Side-chain substitutions in a minibinder against a bacterial HIT family protein

The target was a bacterial member of the histidine triad (HIT) family of proteins. The site lay mainly at its amino terminus, where loops and a short stretch of helix presented a mixture of nonpolar and charged side chains.

Target sequence: MTPCVFCELIAGRLDKGLVEETGLTLTLVNIRQFEVGQVLVIPRRHAPTILDITDEESCAVMDAVRRVSAALVKVYSPDGITLYNNNGAASLQEVPHFHMHVVPRRKNGTWGAGPPHIAALERRSQNILDKVQVDIEREHEIADEIRVAL

The starting design was a helical minibinder of 91 residues: GEIEKALKSFDDVAKEVLDLTLKRAKESNKAKVEEKFNEVKAKFREKIKNGDGKDPSTNFSEFLDEAEKQLKNLISKRGFAKALQQWFLNQ

Computed backbone of the complex, before any changes:
């Protein structure tokens, strides 16, 4: 039993790069910026996996994903957008609160071009993980850039 | 069993959060902070032991809500939040 980072953010006990907040969702800057602008879209309710979200929450998440994707295009002019979501231990879900990653892909980026699961595997070294991790001040800067383009 | 594992995890994480909270408390308040935090911890430990059917992260969030409330005159809400933020960074 451990605290959920997303729940503690929603409770106001954590600071994160908040891009958007709606009645059913939050959009947050991811702490690891494999591509600058990578965000998470989460339901406000603690729903562990895709099997636990409601129809209404599912729709709200995808609506927020569409809005932030358009903002990412305006800000970063990416070569593509990858959406991914891990559910359960075998998929390496680290936080048991449903979260959809939205990644503005660039050909010359850290993940670069190609299938996202191969890119993620090839870039799992601790050196790369440390390089792409940002502090809270940088999270807020990225969040501000995306937010003004919503 | 599963309840015993949940109680051990709760106790371990709660202890770590308390230690970080005490580092941010005024020396004159530390004994009272520890006392009140542990009172709230004991209450929620009983809820987990009795199996209230809630998701474990929800139970922990409710514990932190009550701890924040009970500690508000001894450590600021911001000070408590910073202790929790440090806990997440240490993971």
């Amino acid at each position: 039993m451990t605290p959920c980072v997303f729940c503690e953010l929603i409770a106001g006990r954590l600071d994160k790069g908040l891009v958007e907040e709606t009645g059913l969702t939050l959009t947050l800057v991811n702490i690891r910026q494999f591509e600058v602008g990578q965000v998470l879209v989460i339901p406000r309710r603690h729903a562990p996996t895709i099997l636990d979200i409601t129809d209404e929450e599912s729709c709200a998440v995808m609506d927020a994903v569409r809005r932030v994707s358009a903002a990412l295009v305006k800000v970063y002019s990416p070569d593509g957008i990858t959406l991914y979501n891990n559910n359960g231990a075998a998929s390496l879900q680290e936080v048991p609160h449903f979260h959809m990653h939205v990644v503005p892909r660039r050909k010359n980026g850290t993940w670069g071009a190609g299938p996202p699961h191969i890119a993620a595997l090839e870039r799992r070294s601790q050196n790369i993980l440390d390089k792409v991790q940002v502090d809270i001040e940088r999270e807020h800067e990225i969040a501000d850039e995306i937010r003004v383009a919503l | 069993g599963e309840i015993e594992k949940a109680l051990k995890s709760f106790d371990d994480v709660a202890k770590e959060v308390l230690d970080l909270t005490l580092k941010r408390a005024k020396e004159s308040n530390k004994a009272k902070v520890e006392e009140k935090f542990n009172e709230v911890k004991a209450k929620f430990r009983e809820k987990i032991k009795n199996g209230d059917g809630k998701d474990p992260s929800t139970n922990f969030s409710e514990f932190l809500d009550e701890a924040e409330k009970q500690l508000k005159n001894l450590i600021s809400k911001r000070g408590f939040a910073k202790a929790l933020q440090q806990w997440f960074l240490n993971q």

All structures were computed, and each change in binding was judged from a model's rating of the predicted interface, with nothing measured.

At the start, binder residues Ser9, Phe10, Ile48, Pro56 and Phe60 gathered around target Met1, while Val13, Phe60, Trp87 and Phe88 met target Pro3. The binder's third and fourth helices flanked target Arg13, which formed salt bridges with binder Asp65 and Glu68. Each variant was made from the running best, initially this design, and compared with it.

Isoleucine in place of Phe88, in the binder's fourth helix, was predicted to impair binding. The phenyl ring had lain across target Pro3, Cys4, Val5, Glu8 and Leu14. A shorter, branched side chain probably could not span that patch, although the variant could not be placed reliably on the target, so its contacts were unknown.

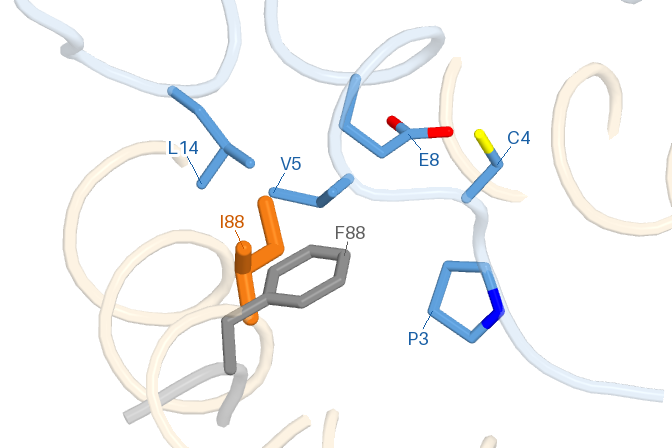
Isoleucine in place of Phe88 is laid onto the earlier design's pose near target Pro3, Val5 and Leu14, with the old side chain gray, the new one orange and target residues blue. In every panel, a dashed line is a polar contact in that particular model; the text counts only contacts that most of the models share.

The next variant combined phenylalanine in place of Pro56, phenylalanine in place of Ala81 and arginine in place of Phe88. Predicted affinity fell. The original residues had touched target Met1, Arg13 and the patch around Val5, respectively, and no dependable arrangement emerged for their replacements. A charge facing that largely nonpolar patch was a plausible liability, but its effect was not isolated.

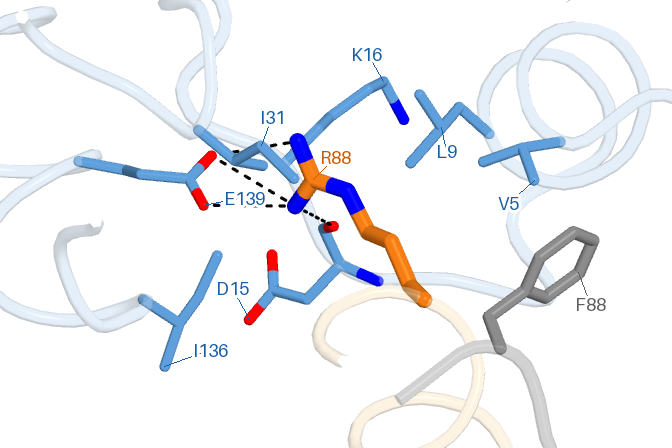
Arginine in place of Phe88 is shown with target residues including Val5, Leu9, Asp15 and Ile31.

Phenylalanine in place of Leu64, in the third helix, was predicted to improve binding. Leucine had rested only against target Arg13, whereas the ring also reached Pro3 and Glu8. Bridging these parts of the site apparently outweighed the loss of binder Ser57's hydrogen bond to the target Thr2 backbone and of binder Trp87's contact with the same residue. This variant became the running best.

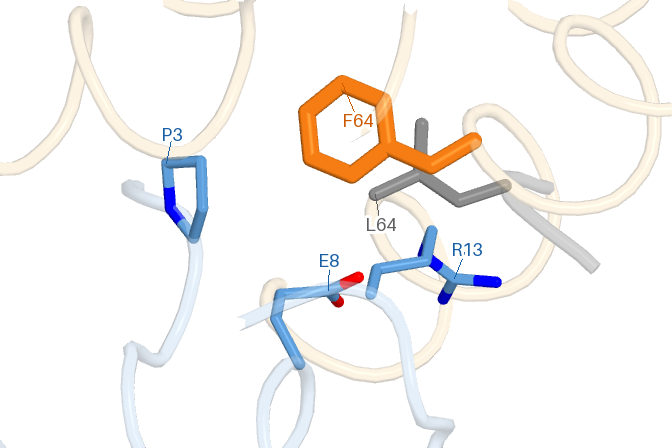
Phenylalanine in place of Leu64 is shown with target Pro3, Glu8 and Arg13.

With tyrosine in place of Ala81, in the fourth helix, predicted affinity rose. Both residues contacted target Arg13, but an aromatic ring offers arginine a much broader face than a methyl group does and can attract its positive charge, which may explain the gain. Binder Glu68 ceased to pack against Arg13, and binder Gln85 against target Leu14. Tyr81 was carried forward.

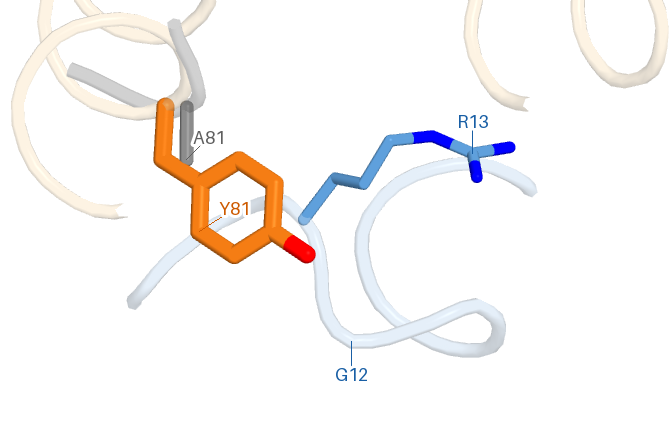
Tyrosine in place of Ala81 appears beside target Gly12 and Arg13.

Tyrosine in place of Gly53, together with alanine in place of Ser57, gave a better predicted binder. The loop glycine had made no lasting contact, but tyrosine lay against target Met1, and binder Phe10 renewed its own contact there. Alanine, in the third helix, touched target His46 as serine had. Fuller enclosure of the nonpolar methionine was a reasonable explanation, though neither substitution was tested alone. Both entered the running best.

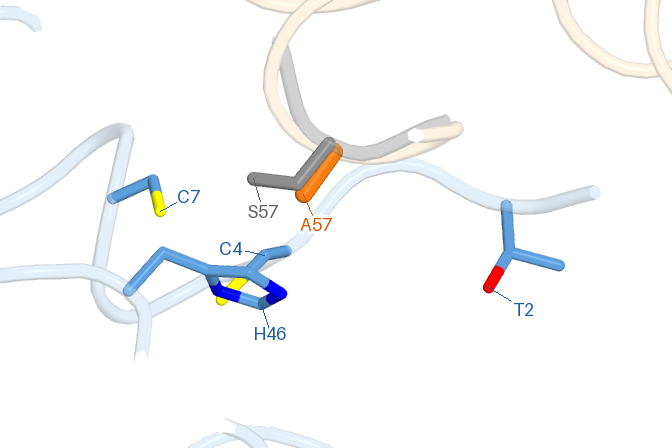
Alanine in place of Ser57 is shown with target Thr2, Cys4, Cys7 and His46.

A variant with aspartate in place of Pro56, glycine in place of Ala57 and methionine in place of Phe60 was inferior by the score. Aspartate gave up proline's contact with target Met1 for packing and a backbone hydrogen bond at target His46. Glycine only grazed target Thr2 and Cys4, and methionine kept the ring's contacts with Met1 and Pro3 but lost Thr2. Thinner packing along the third helix may have been responsible, even though binder Asn59 now met Met1 and binder Glu68 formed a salt bridge with target Arg13.

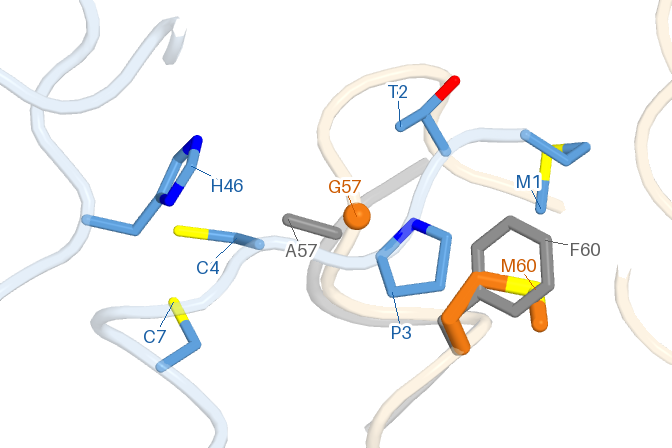
Methionine in place of Phe60 and glycine in place of Ala57 are shown with target Met1 through Cys4, Cys7 and His46.

Glutamate in place of Lys8, leucine in place of Asn59 and isoleucine in place of Leu84 were together predicted to improve binding. Binder position 8, in the first helix, had no steady contact before or after. Leu59 packed against target Met1, which asparagine had scarcely reached, while Ile84 only brushed target Arg13 and Leu14, loosening leucine's contact with the arginine. More nonpolar surface around Met1 could account for the result, but the credit could not be divided. All three substitutions were kept.

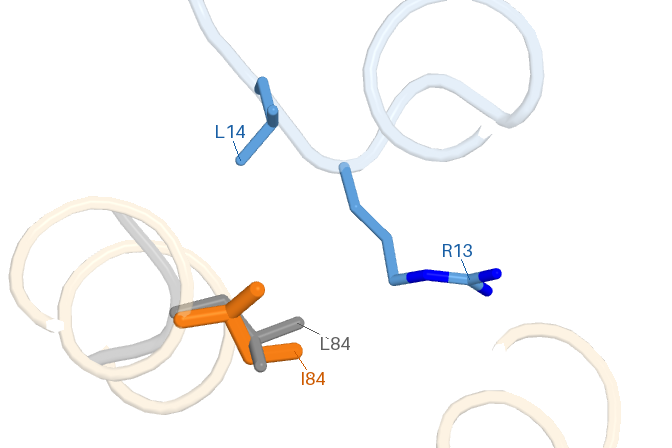
Isoleucine in place of Leu84 appears with target Arg13 and Leu14.

Methionine in place of Phe88 made a poorer predicted binder. It retained contact with target Val5, Glu8 and Leu14 but lost Pro3 and Cys4, while binder Gln85 returned to Leu14. Taken with the earlier isoleucine variant, this suggested that nonpolar character was insufficient here and that the breadth of the ring mattered.

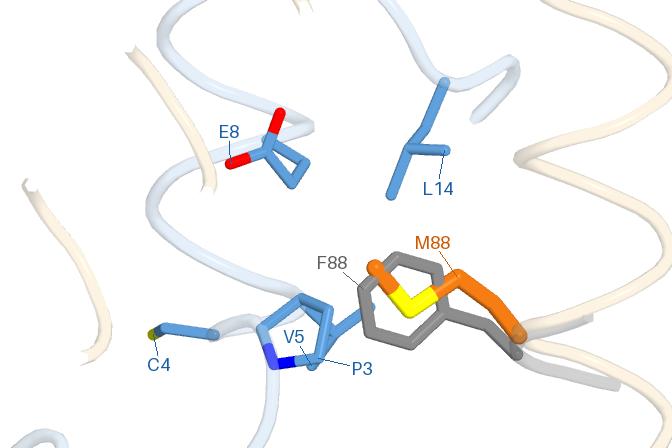
Methionine in place of Phe88 is shown with target Pro3, Cys4, Val5, Glu8 and Leu14.

When tyrosine was put in place of both Ala57 and Ser61, predicted affinity fell. Tyr57 kept the contact with target His46 and added Cys4 and Pro96. Tyr61 reached target Ala11 and preserved a backbone hydrogen bond with Arg13, but serine's hydrogen bond to target Glu8 disappeared. That loss, or crowding by large rings a helical turn apart, may have outweighed the added contacts.

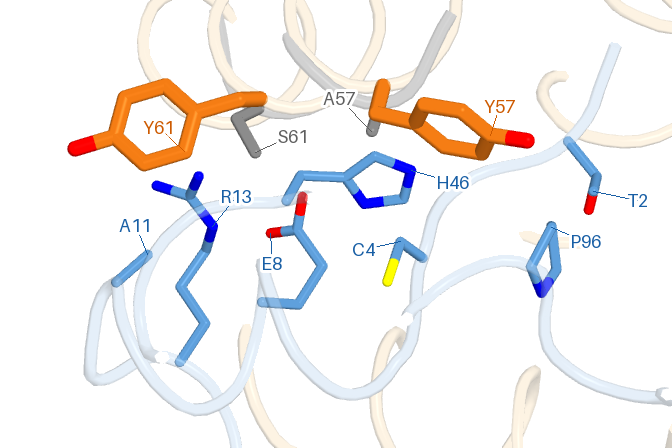
Tyrosines in place of Ala57 and Ser61 are shown with target residues including Cys4, Glu8, Ala11, His46 and Pro96.

Lysine in place of binder Glu8, glutamate in place of Ser9 and glycine in place of Ala57 were jointly predicted to impair binding. Lys8 made no steady contact, and Glu9 preserved serine's packing and hydrogen bond at target Met1. Glycine exchanged alanine's contact with target His46 for glancing ones. Elsewhere, binder Ala6, Asp55 and Glu68 gained interactions with target Met1, His46 and Arg13, respectively. Glycine's tendency to destabilize helices offered one possible cause of the decline.

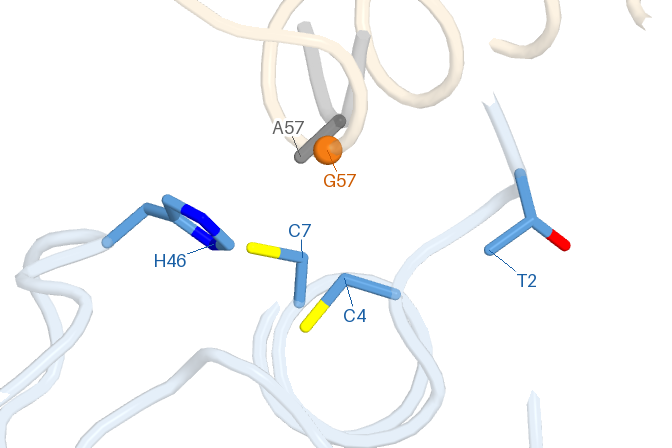
Glycine in place of Ala57 appears with target Thr2, Cys4, Cys7 and His46.

Tryptophan in place of Ser9, in the first helix, was inferior by the score. It still touched target Met1 but lacked serine's hydrogen bond to that residue's backbone. Binder Ala6 gained contact with Met1 while Phe10 lost it, suggesting that the bulky indole disturbed the pocket as well as removing a polar anchor.

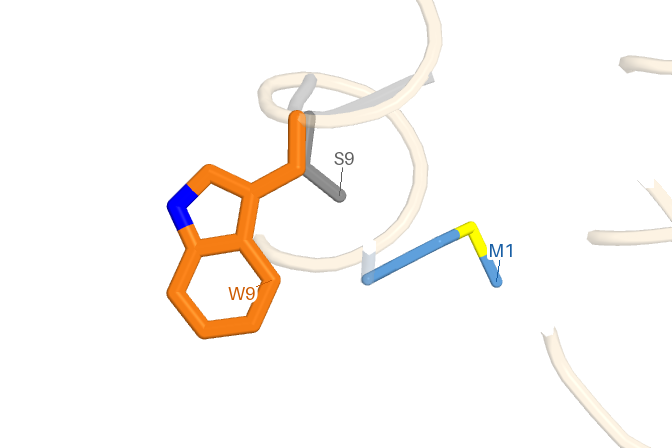
Tryptophan in place of Ser9 is shown beside target Met1.

With serine in place of Pro56, tyrosine in place of Ser61 and valine in place of Phe88, predicted affinity fell sharply. Ser56 stayed against target Met1 and added a hydrogen bond to the Thr2 backbone. Tyr61 again gained target Ala11 and lost the bond to Glu8, and valine reached only Val5 and Leu14 of the target patch that phenylalanine had covered. The losses at binder positions 61 and 88 may have compounded each other.

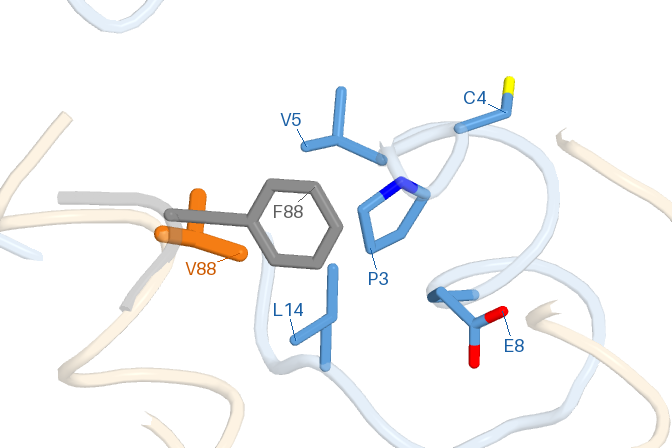
Valine in place of Phe88 is shown with target Pro3, Cys4, Val5, Glu8 and Leu14.

Serine in place of Phe60 was predicted to impair binding. The small polar residue remained in contact with target Met1 and Pro3 but lost Thr2, and binder Ile48 and Tyr53 both came away from Met1. The ring therefore seemed to organize the surrounding pocket in addition to making contacts of its own.

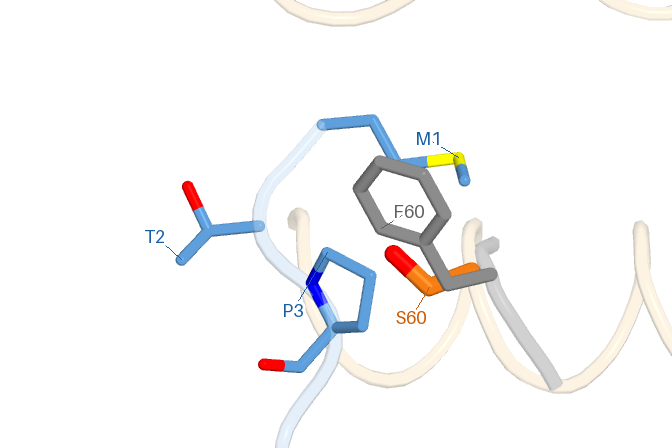
Serine in place of Phe60 appears with target Met1, Thr2 and Pro3.

Tyrosine in place of Trp87, in the fourth helix, left predicted affinity essentially unchanged. Either ring lay against target Pro3, so the smaller aromatic face appeared sufficient for the proline. The running best retained tryptophan.

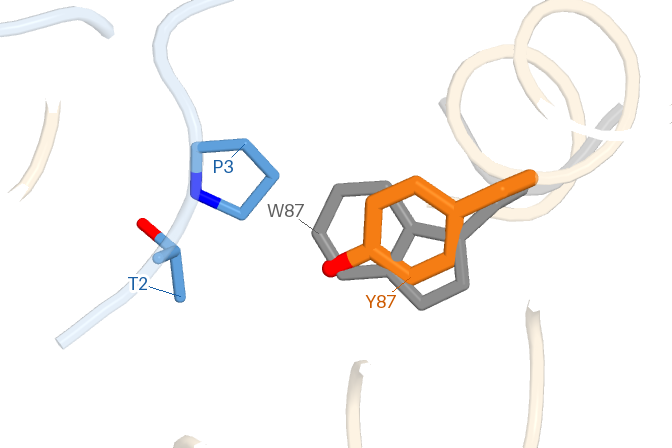
Tyrosine in place of Trp87 is shown with target Thr2 and Pro3.

Glutamine in place of Tyr81 yielded a poorer predicted binder. Glutamine still contacted target Arg13, and binder Glu68 regained its salt bridge to that residue. Since tyrosine had now surpassed both alanine and glutamine, its advantage probably came from the aromatic face more than from length or polarity.

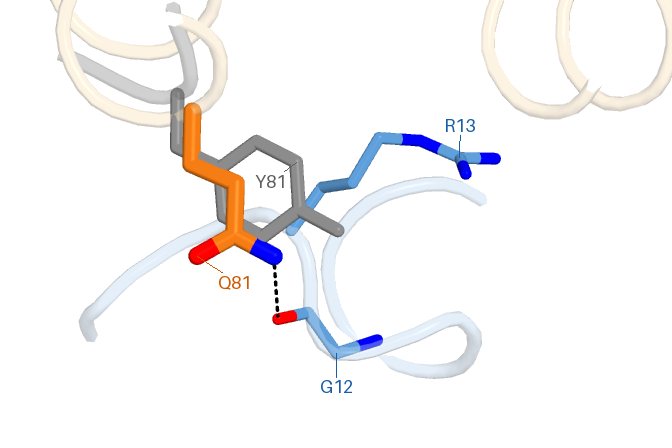
Glutamine in place of Tyr81 appears beside target Gly12 and Arg13.

Another variant carried valine in place of Tyr53, methionine in place of Pro56 and leucine in place of Trp87. It was far inferior by the score. Met56 maintained contact with target Met1, but Val53 did not, and binder Phe10, Ile48 and Leu59 all lost theirs. Leu87 hardly reached target Pro3, where tryptophan had packed. The pocket for the target's amino terminus appeared to have opened, although no single substitution could be blamed.

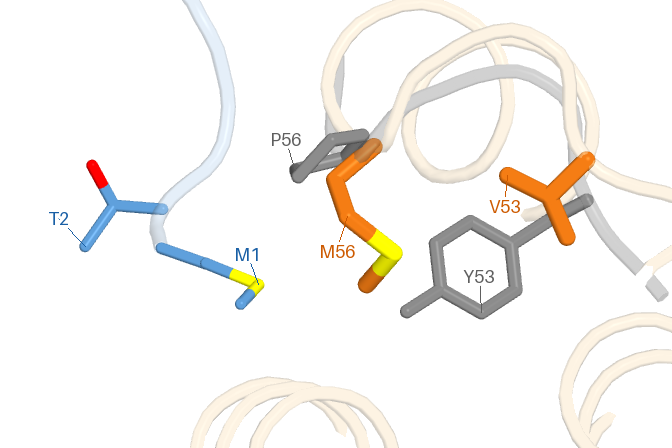
Methionine in place of Pro56 and valine in place of Tyr53 are shown with target Met1 and Thr2.

Phenylalanine in place of Tyr53, arginine in place of Phe64 and arginine in place of Gln85 were together predicted to impair binding severely. Tyr53 had touched target Met1, Phe64 had spanned target Pro3, Glu8 and Arg13, and Gln85 had packed against target Asp15 and hydrogen-bonded to its backbone. The new complex was too uncertain for contacts to be read. Repulsion between the introduced arginines and target Arg13 was chemically plausible but remained conjecture.

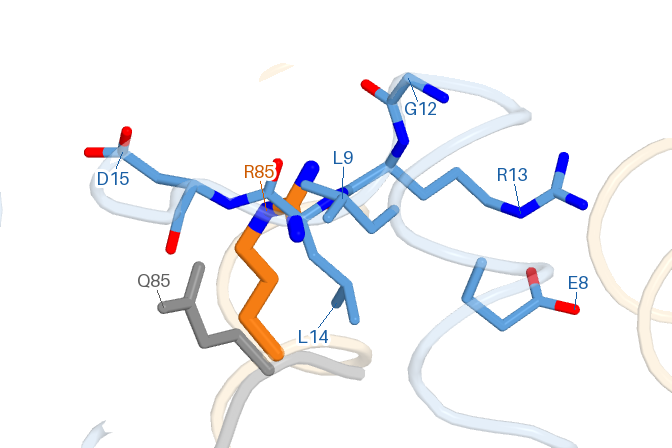
Arginine in place of Gln85 is laid onto the earlier design's pose, with target residues including Arg13, Leu14 and Asp15.

Tyrosine in place of Phe10, in the first helix, was about equal by the score. It contacted target Met1 as phenylalanine had, while binder Ser9 and Leu59 stopped packing there. The contacts did not explain why those losses cost so little. Phe10 was retained.

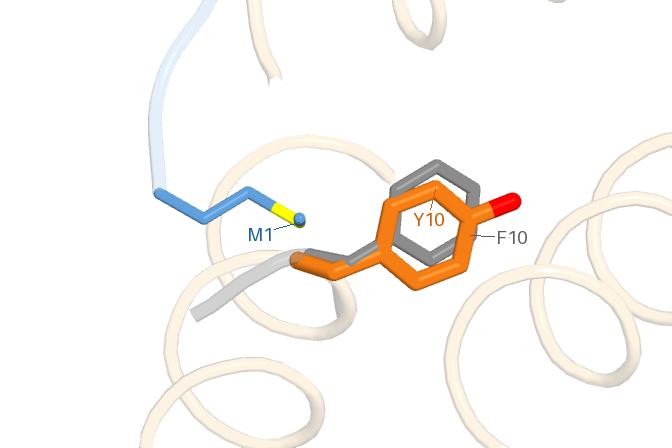
Tyrosine in place of Phe10 is shown beside target Met1.

The best design overall thus differed from the start by Glu8, Tyr53, Ala57, Leu59, Phe64, Tyr81 and Ile84. It was a far better predicted binder than the starting design, and its interface was modelled with confidence.

Its sequence was: GEIEKALESFDDVAKEVLDLTLKRAKESNKAKVEEKFNEVKAKFREKIKNGDYKDPATLFSEFFDEAEKQLKNLISKRGFYKAIQQWFLNQ

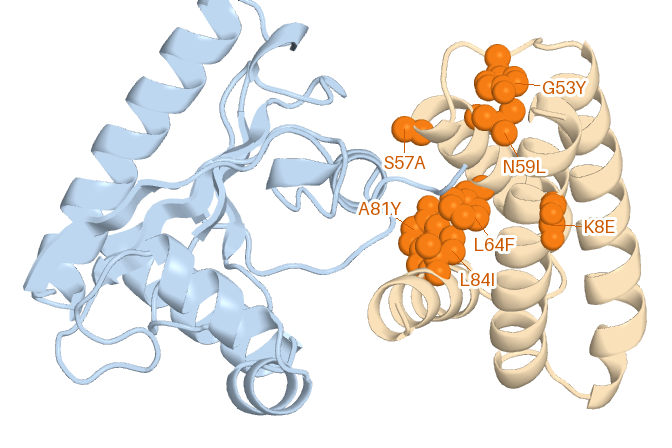
The whole final complex is shown with the target pale blue, the binder pale orange and the side chains that differ from the start as orange spheres.

Against this target, the predictions favored a largely nonpolar enclosure for target Met1, built from binder Phe10, Ile48, Tyr53, Pro56, Leu59 and Phe60, with Ser9 supplying a hydrogen bond to the target backbone. Single substitutions gave the clearest support to aromatic side chains: Phe60 over the target's first three residues, Phe64 between target Pro3 and Arg13, Tyr81 against Arg13, and Phe88 across the patch from target Pro3 to Leu14. Tyrosine was tolerated at binder positions 10 and 87. Alanine at 57 and a hydrogen-bonding serine at 61 also appeared suitable, on the weaker evidence of combined substitutions.

The predictions disfavored aliphatic or polar replacements for the principal rings and tryptophan at binder position 9. They also disfavored the combinations containing glycine or tyrosine at 57, tyrosine at 61, or arginine at 64, 85 or 88. A salt bridge from binder Glu68 to target Arg13 reappeared in several inferior variants, so it was no substitute in these models for well-fitted aromatic packing.